# Side-chain changes in an antibody Fv against a DUF2442 protein

The target was a bacterial DUF2442 domain-containing protein: MFYKIKDVKPLPEYNLLINFVNGECKQYNVASLFNKFESFKTLSNVKGLFEQVQVDSGGYGISWNDDIDLSCNELWENGRVVDYV

The starting Fv, with its heavy chain (HC) and light chain (LC) each numbered sequentially, was: VH: EVQLVQSGAEVKKPGASVKVSCKASGYTDDDNMMHWVRQAPGQGLEWIGGIDPELGYTKYRQKFQGRVTMTADTSTSTVYMELSSLRSEDTAVYYCARVQIKERGIYIHFFLHVWGQGTLVTVSS VL: DVQVTQSPSSLSASVGDRVTITCRSSQSINGGYGRRTWSWYLHKPGKAPQLLIYEISNRASGVPDRFSGSGSGTDFTLTISSLQPEDFATYYCMQHNRNRYTFGQGTKVEIK

Backbone model:
């Protein structure tokens, strides 16, 4: 089962606010990936890139460019439930 | 068990539009993401774009931006590809293909598992 | 844009031969854990394409074990260990990253 993404909003300190199609809202910290995946370090090294995040076609993930993305289920399983939006 | 059935062959003049349908029959589920691929005579396979019928999200290869529109009718399990401003080099067999999805860590991989039979579109003056 | 080069463009072979087809990418991939991956397709005239290999080396359901895929970095290979009469077709590799799909130009495998 895929928890498709409706929209994503970049927050300070490499946090993301994710609204899922099912109505749930979660916050996810991308900085936790910087030491695990080399391509993600670019988000901290290139000014303004983190804020360019977009939902991928079909809501199956988010991406910053052709080289940096995350799946919807990663955001669902490892995101933290937040109260609103 | 899932089958994709496409609309029949079309003959069009340059400058016209064509709309090809692709209907899923047999088994359907929530993951009905569909891609379109074409093959011109003597050429290889070329990806055109894809649609998520449930959400209406589309992605088109840059070459086709502005000329292609993909739509879906979920009540009939049918997706459509419309290509406008046709030229002779758009003569091809057009295939729809259902995406199979695989999770791999923080990523998702797509591959084209089930294909329609193809629709020949001929553009001639 | 990712560039994919497939070789050879055609080959002639006999039943029982070992056949190797190679695709090369302008972009390296992350071993199998990255967002980019490879698949291989078989296409016969008048038929729909058929998925053979996904995620570099996994056979699709119903695909015989004489078909194998391998590779890393920029070079990826489809091998048919013992060519059968039904294997005469055109073979395509494809690289994708969820947002973009790039086919190789194809390899036509013909009977000698």
């Amino acid at each position: 089962m895929f928890y498709k993404i409706k929209d994503v909003k970049p927050l300070p300190e490499y946090n993301l606010l994710i609204n899922f199609v099912n109505g749930e809202c979660k916050q996810y910290n991308v900085a936790s990936l910087f030491n695990k995946f080399e391509s993600f370090k670019t988000l901290s090294n290139v000014k303004g890139l983190f804020e360019q995040v977009q939902v991928d076609s079909g809501g199956y993930g988010i991406s910053w460019n052709d080289d940096i993305d995350l799946s919807c289920n990663e955001l669902w399983e490892n995101g933290r439930v937040v109260d609103y939006v | 068990e899932v089958q994709l059935v496409q609309s029949g062959a079309e003959v069009k003049k340059p400058g016209a539009s064509v709309k090809v349908s692709c209907k899923a029959s047999g088994y359907t589920d929530d993951d009905n993401m569909m891609h379109w691929v074409r093959q011109a005579p003597g050429q290889g396979l070329e990806w055109i774009g894809g649609i998520d019928p449930e959400l209406g999200y589309t992605k088109y290869r840059q070459k086709f931006q502005g000329r292609v529109t993909m739509t879906a009718d979920t009540s009939t399990s049918t997706v459509y590809m419309e290509l406008s401003s046709l030229r002779s080099e758009d003569t091809a067999v057009y295939y729809c293909a259902r995406v199979q999805i695989k999770e791999r860590g923080i990523y998702i991989h797509f591959f084209l598992h089930v294909w329609g039979q193809g629709t020949l579109v001929t553009v001639s003056s | 844009d990712v560039q994919v080069t497939q070789s050879p463009s055609s080959l002639s072979a006999s039943v029982g031969d070992r056949v190797t087809i190679t695709c090369r990418s302008s972009q390296s991939i992350n071993g199998g854990y990255g967002r980019r991956t490879w698949s291989w397709y078989l296409h016969k005239p008048g038929k729909a394409p058929q998925l053979l290999i996904y995620e570099i080396s996994n056979r699709a359901s119903g695909v015989p074990d004489r078909f194998s895929g391998s590779g890393s970095g920029t070079d990826f290979t489809l091998t048919i260990s013992s060519l059968q009469p039904e294997d005469f077709a055109t073979y395509y590799c494809m690289q994708h990253n969820r947002n973009r799909y790039t086919f190789g130009q194809g390899t036509k495998v013909e009977i000698k």

All structures and binding outcomes here came from computed models of the complex, not from measurements.

Step 1. The change was phenylalanine in place of HC Glu103, which had hydrogen-bonded to target Asn73 and lain near target Glu77. The design came out ahead in the prediction and became the parent for the next step. The ring rested against target Phe2 and Asn73, probably trading charge repulsion for nonpolar contact.

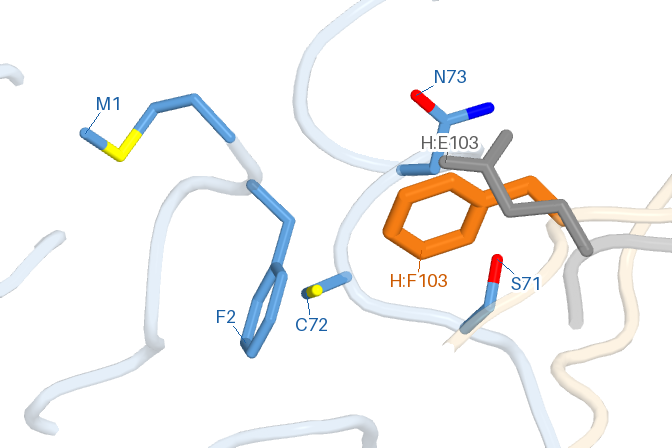
Phenylalanine (orange) in place of HC Glu103 (gray), with target Phe2, Ser71, Cys72 and Asn73 (blue). Each close-up shows one of several predicted models, with close polar atoms joined by dashes; the text follows the consensus of the predictions, so the two can differ.

Step 2. Valine went in place of HC Tyr107 and tyrosine in place of HC Phe110, CDR-H3 residues that had touched target Asp69 and Tyr60, respectively. The predicted effect was negative, and the parent stayed. Both new side chains only grazed the target, so looser packing may have been the cost, though neither change could be singled out.

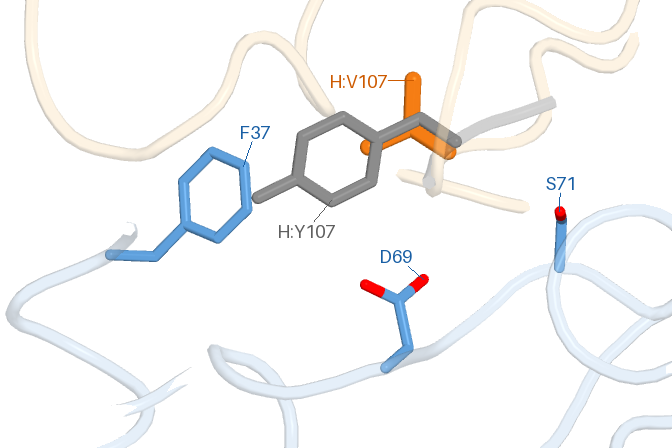
Valine in place of HC Tyr107, near target Phe37, Asp69 and Ser71.

Step 3. Alanine was put in place of HC Ile108, which had leaned on target Ser71. By the model, this design was more likely to bind, and it was kept. Alanine hardly reached Ser71, but HC Phe103 now met that residue. The smaller side chain may have given the ring room to settle.

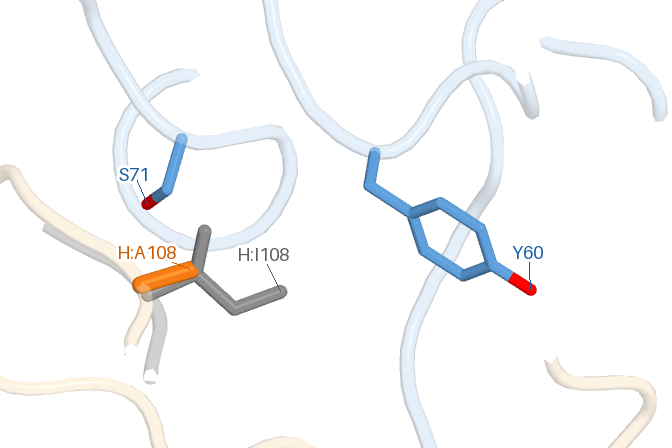
Alanine in place of HC Ile108, with target Tyr60 and Ser71.

Step 4. Valine in place of HC Tyr107, whose ring lay against target Asp69, was now tried alone. It was predicted to bind worse and was dropped. Valine only brushed target Asp69 and Ser71. LC Tyr33 gained contact with target Phe37, apparently too little to make up for the missing ring.

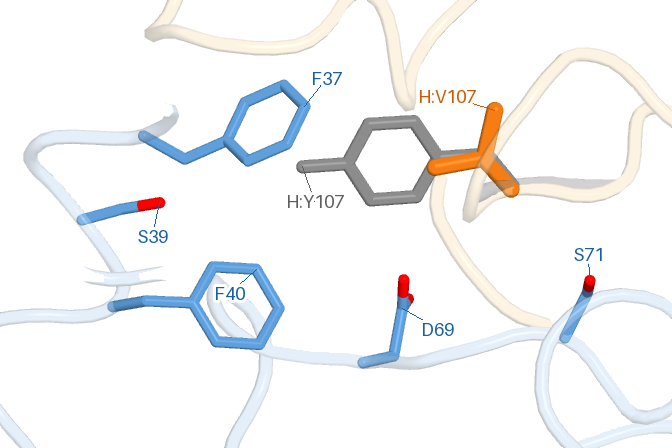
Valine in place of HC Tyr107, with target Phe37, Phe40, Asp69 and Ser71.

Step 5. This step combined glutamate in place of HC Ile101, which had touched target Phe2 and Tyr60, with arginine in place of HC Tyr107, beside target Asp69. The pair came out far behind in the prediction and was discarded. Arginine reached target Phe40 and Asp69, but glutamate found no stable partner, the binder shifted, and HC Phe103 left target Ser71, Cys72 and Asn73. An acid plausibly suited the aromatic patch poorly, though either change could have moved the binder.

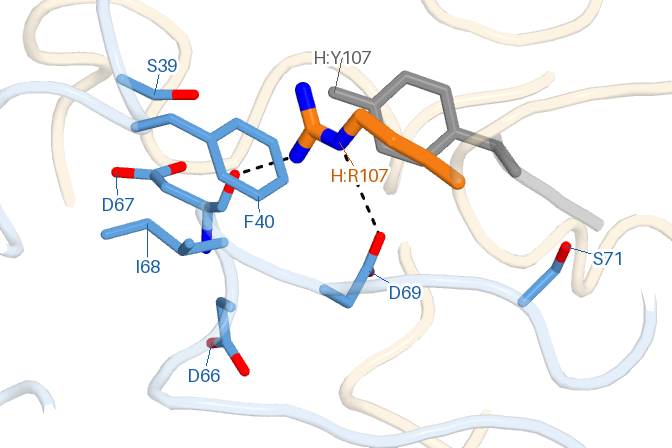
Arginine in place of HC Tyr107, near target Phe40, Asp67 and Asp69.

Step 6. Glutamine went in place of HC Tyr107, again removing the ring from target Asp69. The change was expected to hurt, so tyrosine remained. Glutamine hydrogen-bonded to both the side chain and backbone of Asp69, and LC Tyr33 gained contacts too. These gains did not explain the result, although new hydrogen bonds often barely repay the cost of displacing water.

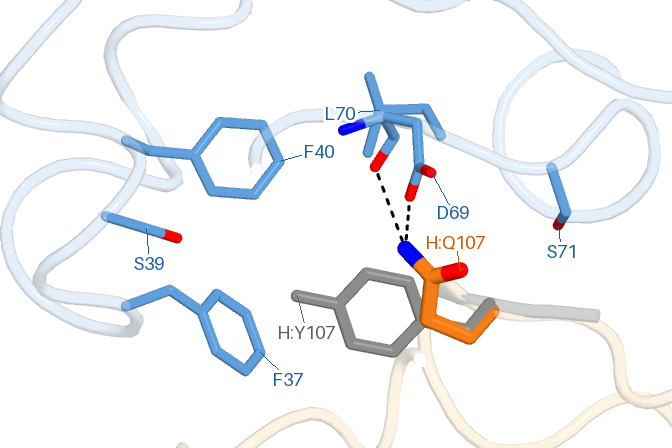
Glutamine in place of HC Tyr107, with target Phe37, Phe40 and Asp69.

Step 7. Arginine went in place of HC Tyr57, which had lain on target Ser57 and Gly58, and alanine in place of HC Ile101, next to target Phe2 and Tyr60. The predicted effect was positive, and both were carried forward. From CDR-H2, arginine hydrogen-bonded to the backbone of target Ile5, Lys6 and Ser57. Alanine still touched target Tyr60, which gained a hydrogen bond from HC Asn32. Arginine's reach and multiple donors probably suited the exposed backbone, but the credit belonged to the pair.

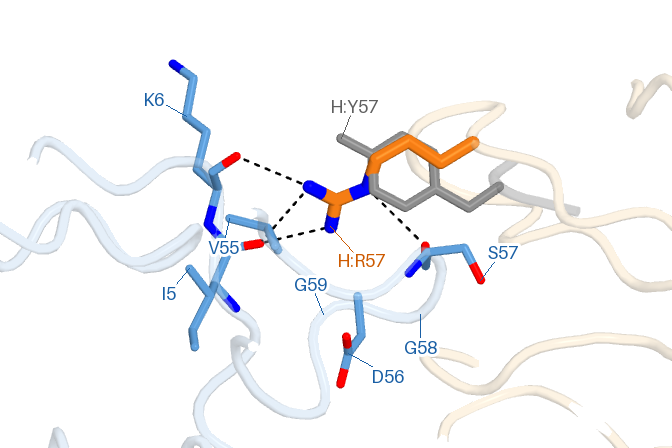
Arginine in place of HC Tyr57, among target Ile5, Lys6, Ser57 and Gly58.

Step 8. The changes were leucine in place of HC Arg57, which had made those backbone bonds, and histidine in place of LC Arg98, which had touched target Asn65 and formed a salt bridge with target Asp66. The model made this design far less likely to bind, and the parent stood. Leucine only skimmed the target. Histidine contacted target Ser63, Asp66 and Asp69 and bonded to the Asn65 backbone, but formed no salt bridge. Losing either arginine's polar contacts could have been responsible.

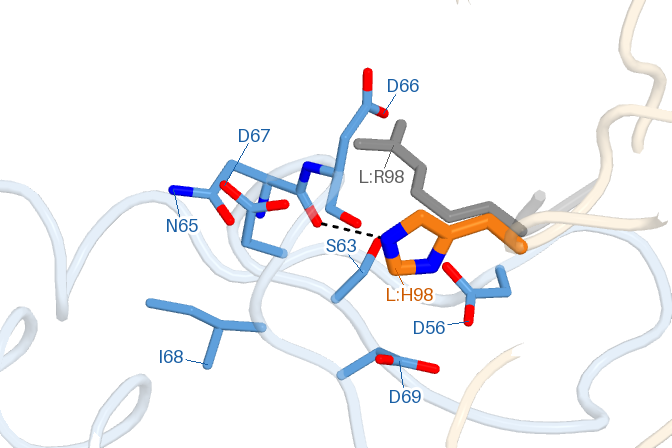
Histidine in place of LC Arg98, with target Ser63, Asn65, Asp66 and Asp69.

Step 9. Tyrosine was tried in place of LC Arg36, a CDR-L1 residue salt-bridged to target Asp67. It fell behind the parent in the prediction and was not kept. Tyrosine made only glancing contact with target Asp66, suggesting that a neutral ring was a poor substitute for positive charge beside this acidic loop.

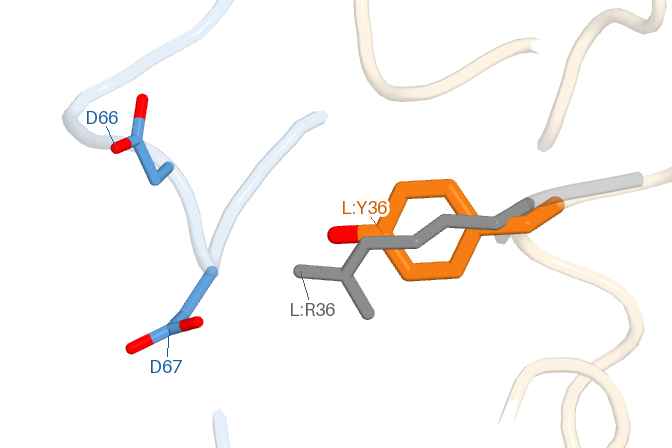
Tyrosine in place of LC Arg36, beside target Asp66 and Asp67.

Step 10. Aspartate went in place of HC Met33, which had spread from CDR-H1 across target Ser57, Gly58 and Tyr60. Predicted binding was much worse, so methionine stayed. Aspartate preserved the contact and backbone hydrogen bond with Tyr60 but no longer reached Ser57 or Gly58. A short, charged group probably filled this space badly and was costly to bury.

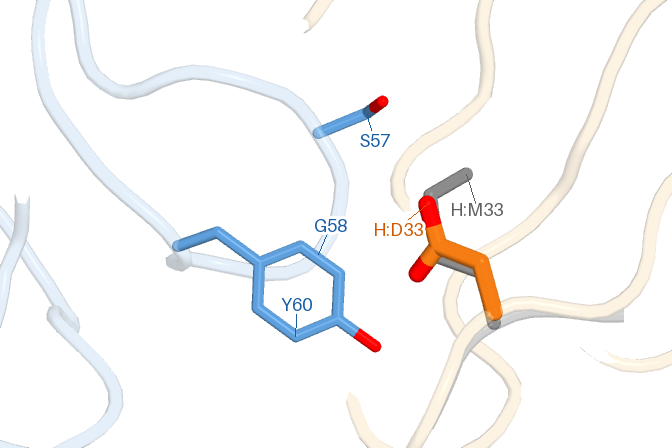
Aspartate in place of HC Met33, with target Ser57, Gly58 and Tyr60.

Step 11. Threonine in place of HC Asp52 was paired with serine in place of LC Arg98. The old residues had formed salt bridges with target Lys4 and Asp66, respectively. The predicted effect was strongly negative, and neither was retained. Threonine touched target Gly58 and bonded to the backbone of target Ser57, while serine scarcely met target Asp69. Small neutral groups apparently could not replace the charge pairs, though their separate costs were unknown.

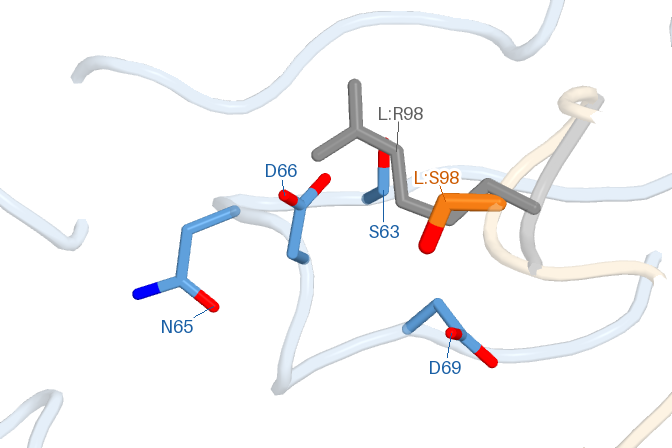
Serine in place of LC Arg98, near target Asn65, Asp66 and Asp69.

Step 12. Valine went in place of HC Tyr107, by now only grazing target Phe37, Asp69 and Ser71, and leucine in place of LC Tyr33, which had no consistent target contact. The design was predicted to bind better and became the parent. Leucine settled against target Phe37 and Phe40, while valine remained marginal. Since valine alone had been unfavorable in step 4, leucine's nonpolar contact seemed the likelier cause, but the parent had since changed and leucine was never tried alone.

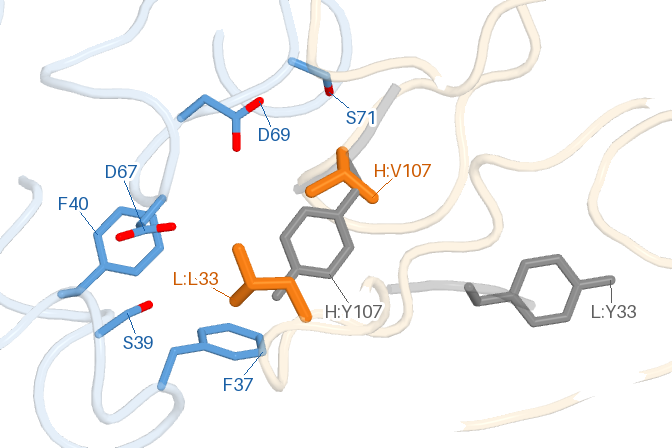
Leucine in place of LC Tyr33 and valine in place of HC Tyr107, with the old binder overlaid on the new pose near target Phe37, Phe40 and Asp69.

Step 13. Glutamate returned in place of HC Phe103, which had covered target Phe2, Ser71, Cys72 and Asn73. With it came leucine in place of HC Ile106, which had nestled among target Phe37, Phe40, Leu70 and Glu74. The pair was expected to hurt greatly and was set aside. Glutamate kept only Phe2 and Asn73, and leucine lost Phe40 and Leu70 while retaining the backbone bond to target Ser71. Thinner packing at either site could have accounted for this.

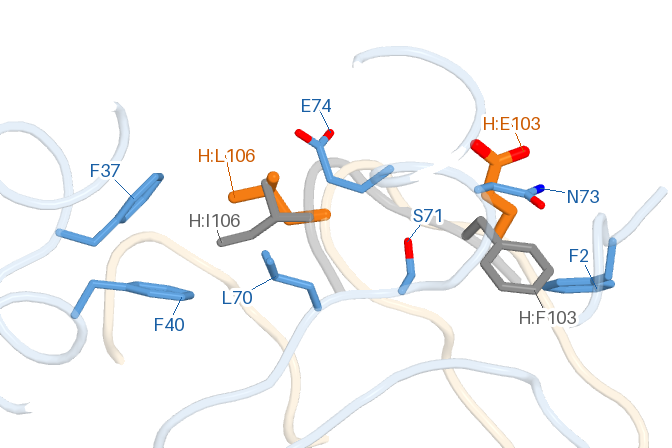
Leucine in place of HC Ile106 and glutamate in place of HC Phe103, with target Phe2, Phe37, Asn73 and Glu74.

Step 14. Tyrosine in place of HC Phe103 added a hydroxyl to the ring lying on target Phe2, Ser71, Cys72 and Asn73. It came out far behind in the prediction, and phenylalanine stayed. Tyrosine touched the same residues, although HC Asp31 lost target Phe2 and HC Ala101 lost target Tyr60. The hydroxyl may have been hard to accommodate, but the contacts did not explain so large an effect.

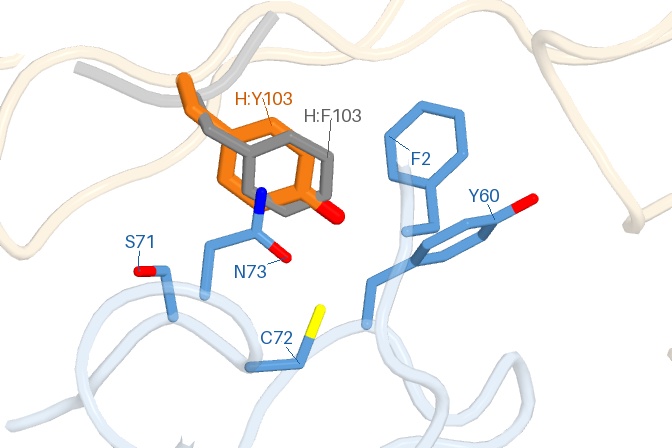
Tyrosine in place of HC Phe103, among target Phe2, Tyr60, Ser71, Cys72 and Asn73.

Step 15. Proline went in place of LC Leu33, which had rested on target Phe37 and Phe40, and leucine in place of LC Arg98, salt-bridged in this parent to target Asp56 and Asp69. By the model, binding was far less likely, and both were dropped. Proline still met both phenylalanines, while the new leucine touched target Tyr60 instead of the acids. Lost charge pairing was a plausible cause, though proline could also have strained its loop.

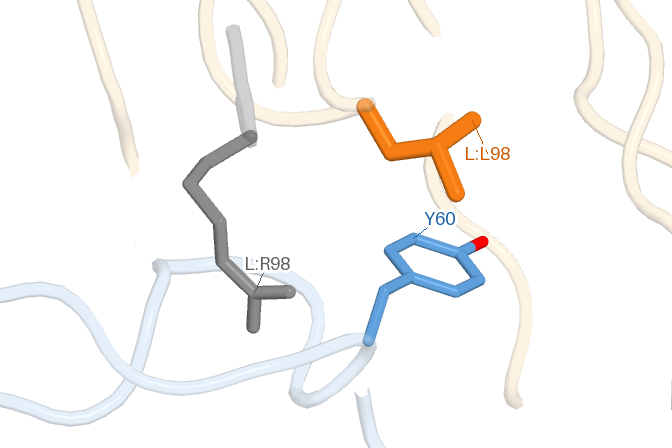
Leucine in place of LC Arg98 near target Tyr60, with the old binder overlaid on the new pose.

Step 16. This step put aspartate in place of HC Phe103, on the target patch around Phe2 and Cys72, and tyrosine in place of LC Leu33, on target Phe37 and Phe40. The design was predicted to bind much worse, leaving the parent unchanged. Tyrosine kept both ring contacts and bonded to the backbone of target Asp67 and Asp69. Aspartate bonded to target Asn73 but lost Ser71 and Cys72, and the salt bridge from HC Glu54 to target Lys4 disappeared. The added hydrogen bonds seemingly could not offset these losses.

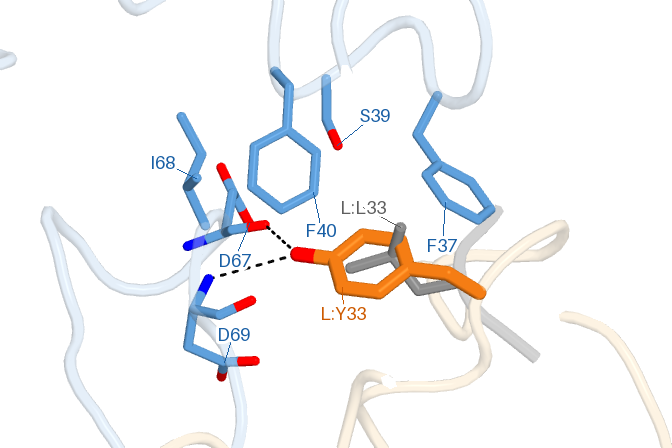
Tyrosine in place of LC Leu33, with target Phe37, Phe40, Asp67 and Asp69.

Step 17. Serine went in place of both HC Asp30, which had just brushed target Lys4, and HC Arg57, which had bonded to the backbone of target Ile5, Lys6 and Ser57. The predicted effect was negative, and the parent was retained. HC Ser30 remained peripheral, and HC Ser57 bonded only to the backbone of target Gly58. The loss of arginine's reach probably mattered, though it was not tested separately.

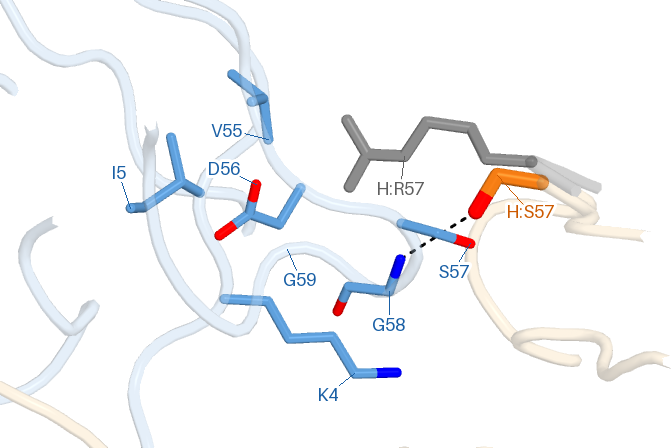
Serine in place of HC Arg57, near target Ile5, Ser57 and Gly58.

Step 18. Glutamate was put in place of HC Asp31, which had touched target Phe2 and made a backbone hydrogen bond to target Lys4. The design came out about level in the prediction, so the parent stayed. The Phe2 contact went but the backbone bond survived, suggesting that the acid's length mattered little.

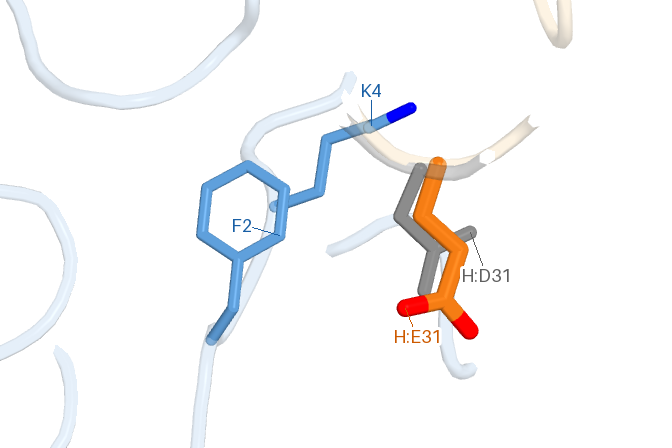
Glutamate in place of HC Asp31, beside target Phe2 and Lys4.

The best design overall was the one from step 12, carrying HC Arg57, Ala101, Phe103, Val107 and Ala108 together with LC Leu33. It was predicted to bind far better than the starting Fv, with a confidently modelled interface.

Its sequence was: VH: EVQLVQSGAEVKKPGASVKVSCKASGYTDDDNMMHWVRQAPGQGLEWIGGIDPELGRTKYRQKFQGRVTMTADTSTSTVYMELSSLRSEDTAVYYCARVQAKFRGIVAHFFLHVWGQGTLVTVSS VL: DVQVTQSPSSLSASVGDRVTITCRSSQSINGGLGRRTWSWYLHKPGKAPQLLIYEISNRASGVPDRFSGSGSGTDFTLTISSLQPEDFATYYCMQHNRNRYTFGQGTKVEIK

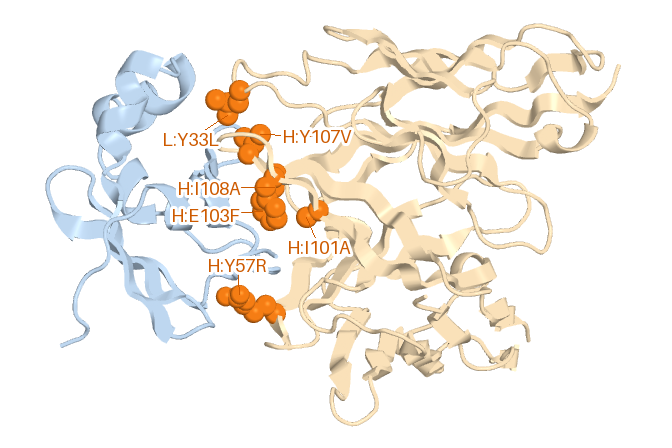
The whole final complex, with the target pale blue, the binder pale orange and the side chains that differ from the start as orange spheres.

The predictions favored closely fitting nonpolar side chains on the target's aromatic patches: HC Phe103 between target Phe2 and Asn73, HC Ile106 and LC Leu33 on target Phe37 and Phe40, and HC Met33 and Phe110 at target Tyr60. Nearby, small residues were enough. Alanine was favored at HC 108, while HC Ala101 and Val107 came ahead only alongside other changes.

Around this core, the models preferred complementary polar groups: arginines at LC 36 and 98 facing the target's aspartates, acids at HC 52 and 54 beside target Lys4, and a long hydrogen-bond donor, arginine, at HC 57 to reach the target backbone. Several of these preferences rested on paired changes or on contacts alone, with the most direct support at HC 33, 103 and 108 and at LC 36.

The predictions argued against an acid at HC 33, an acid or even tyrosine at HC 103, and giving up salt bridges. Extra hydrogen bonds were no reliable sign of better predicted binding when they came at the expense of packing or charge pairing.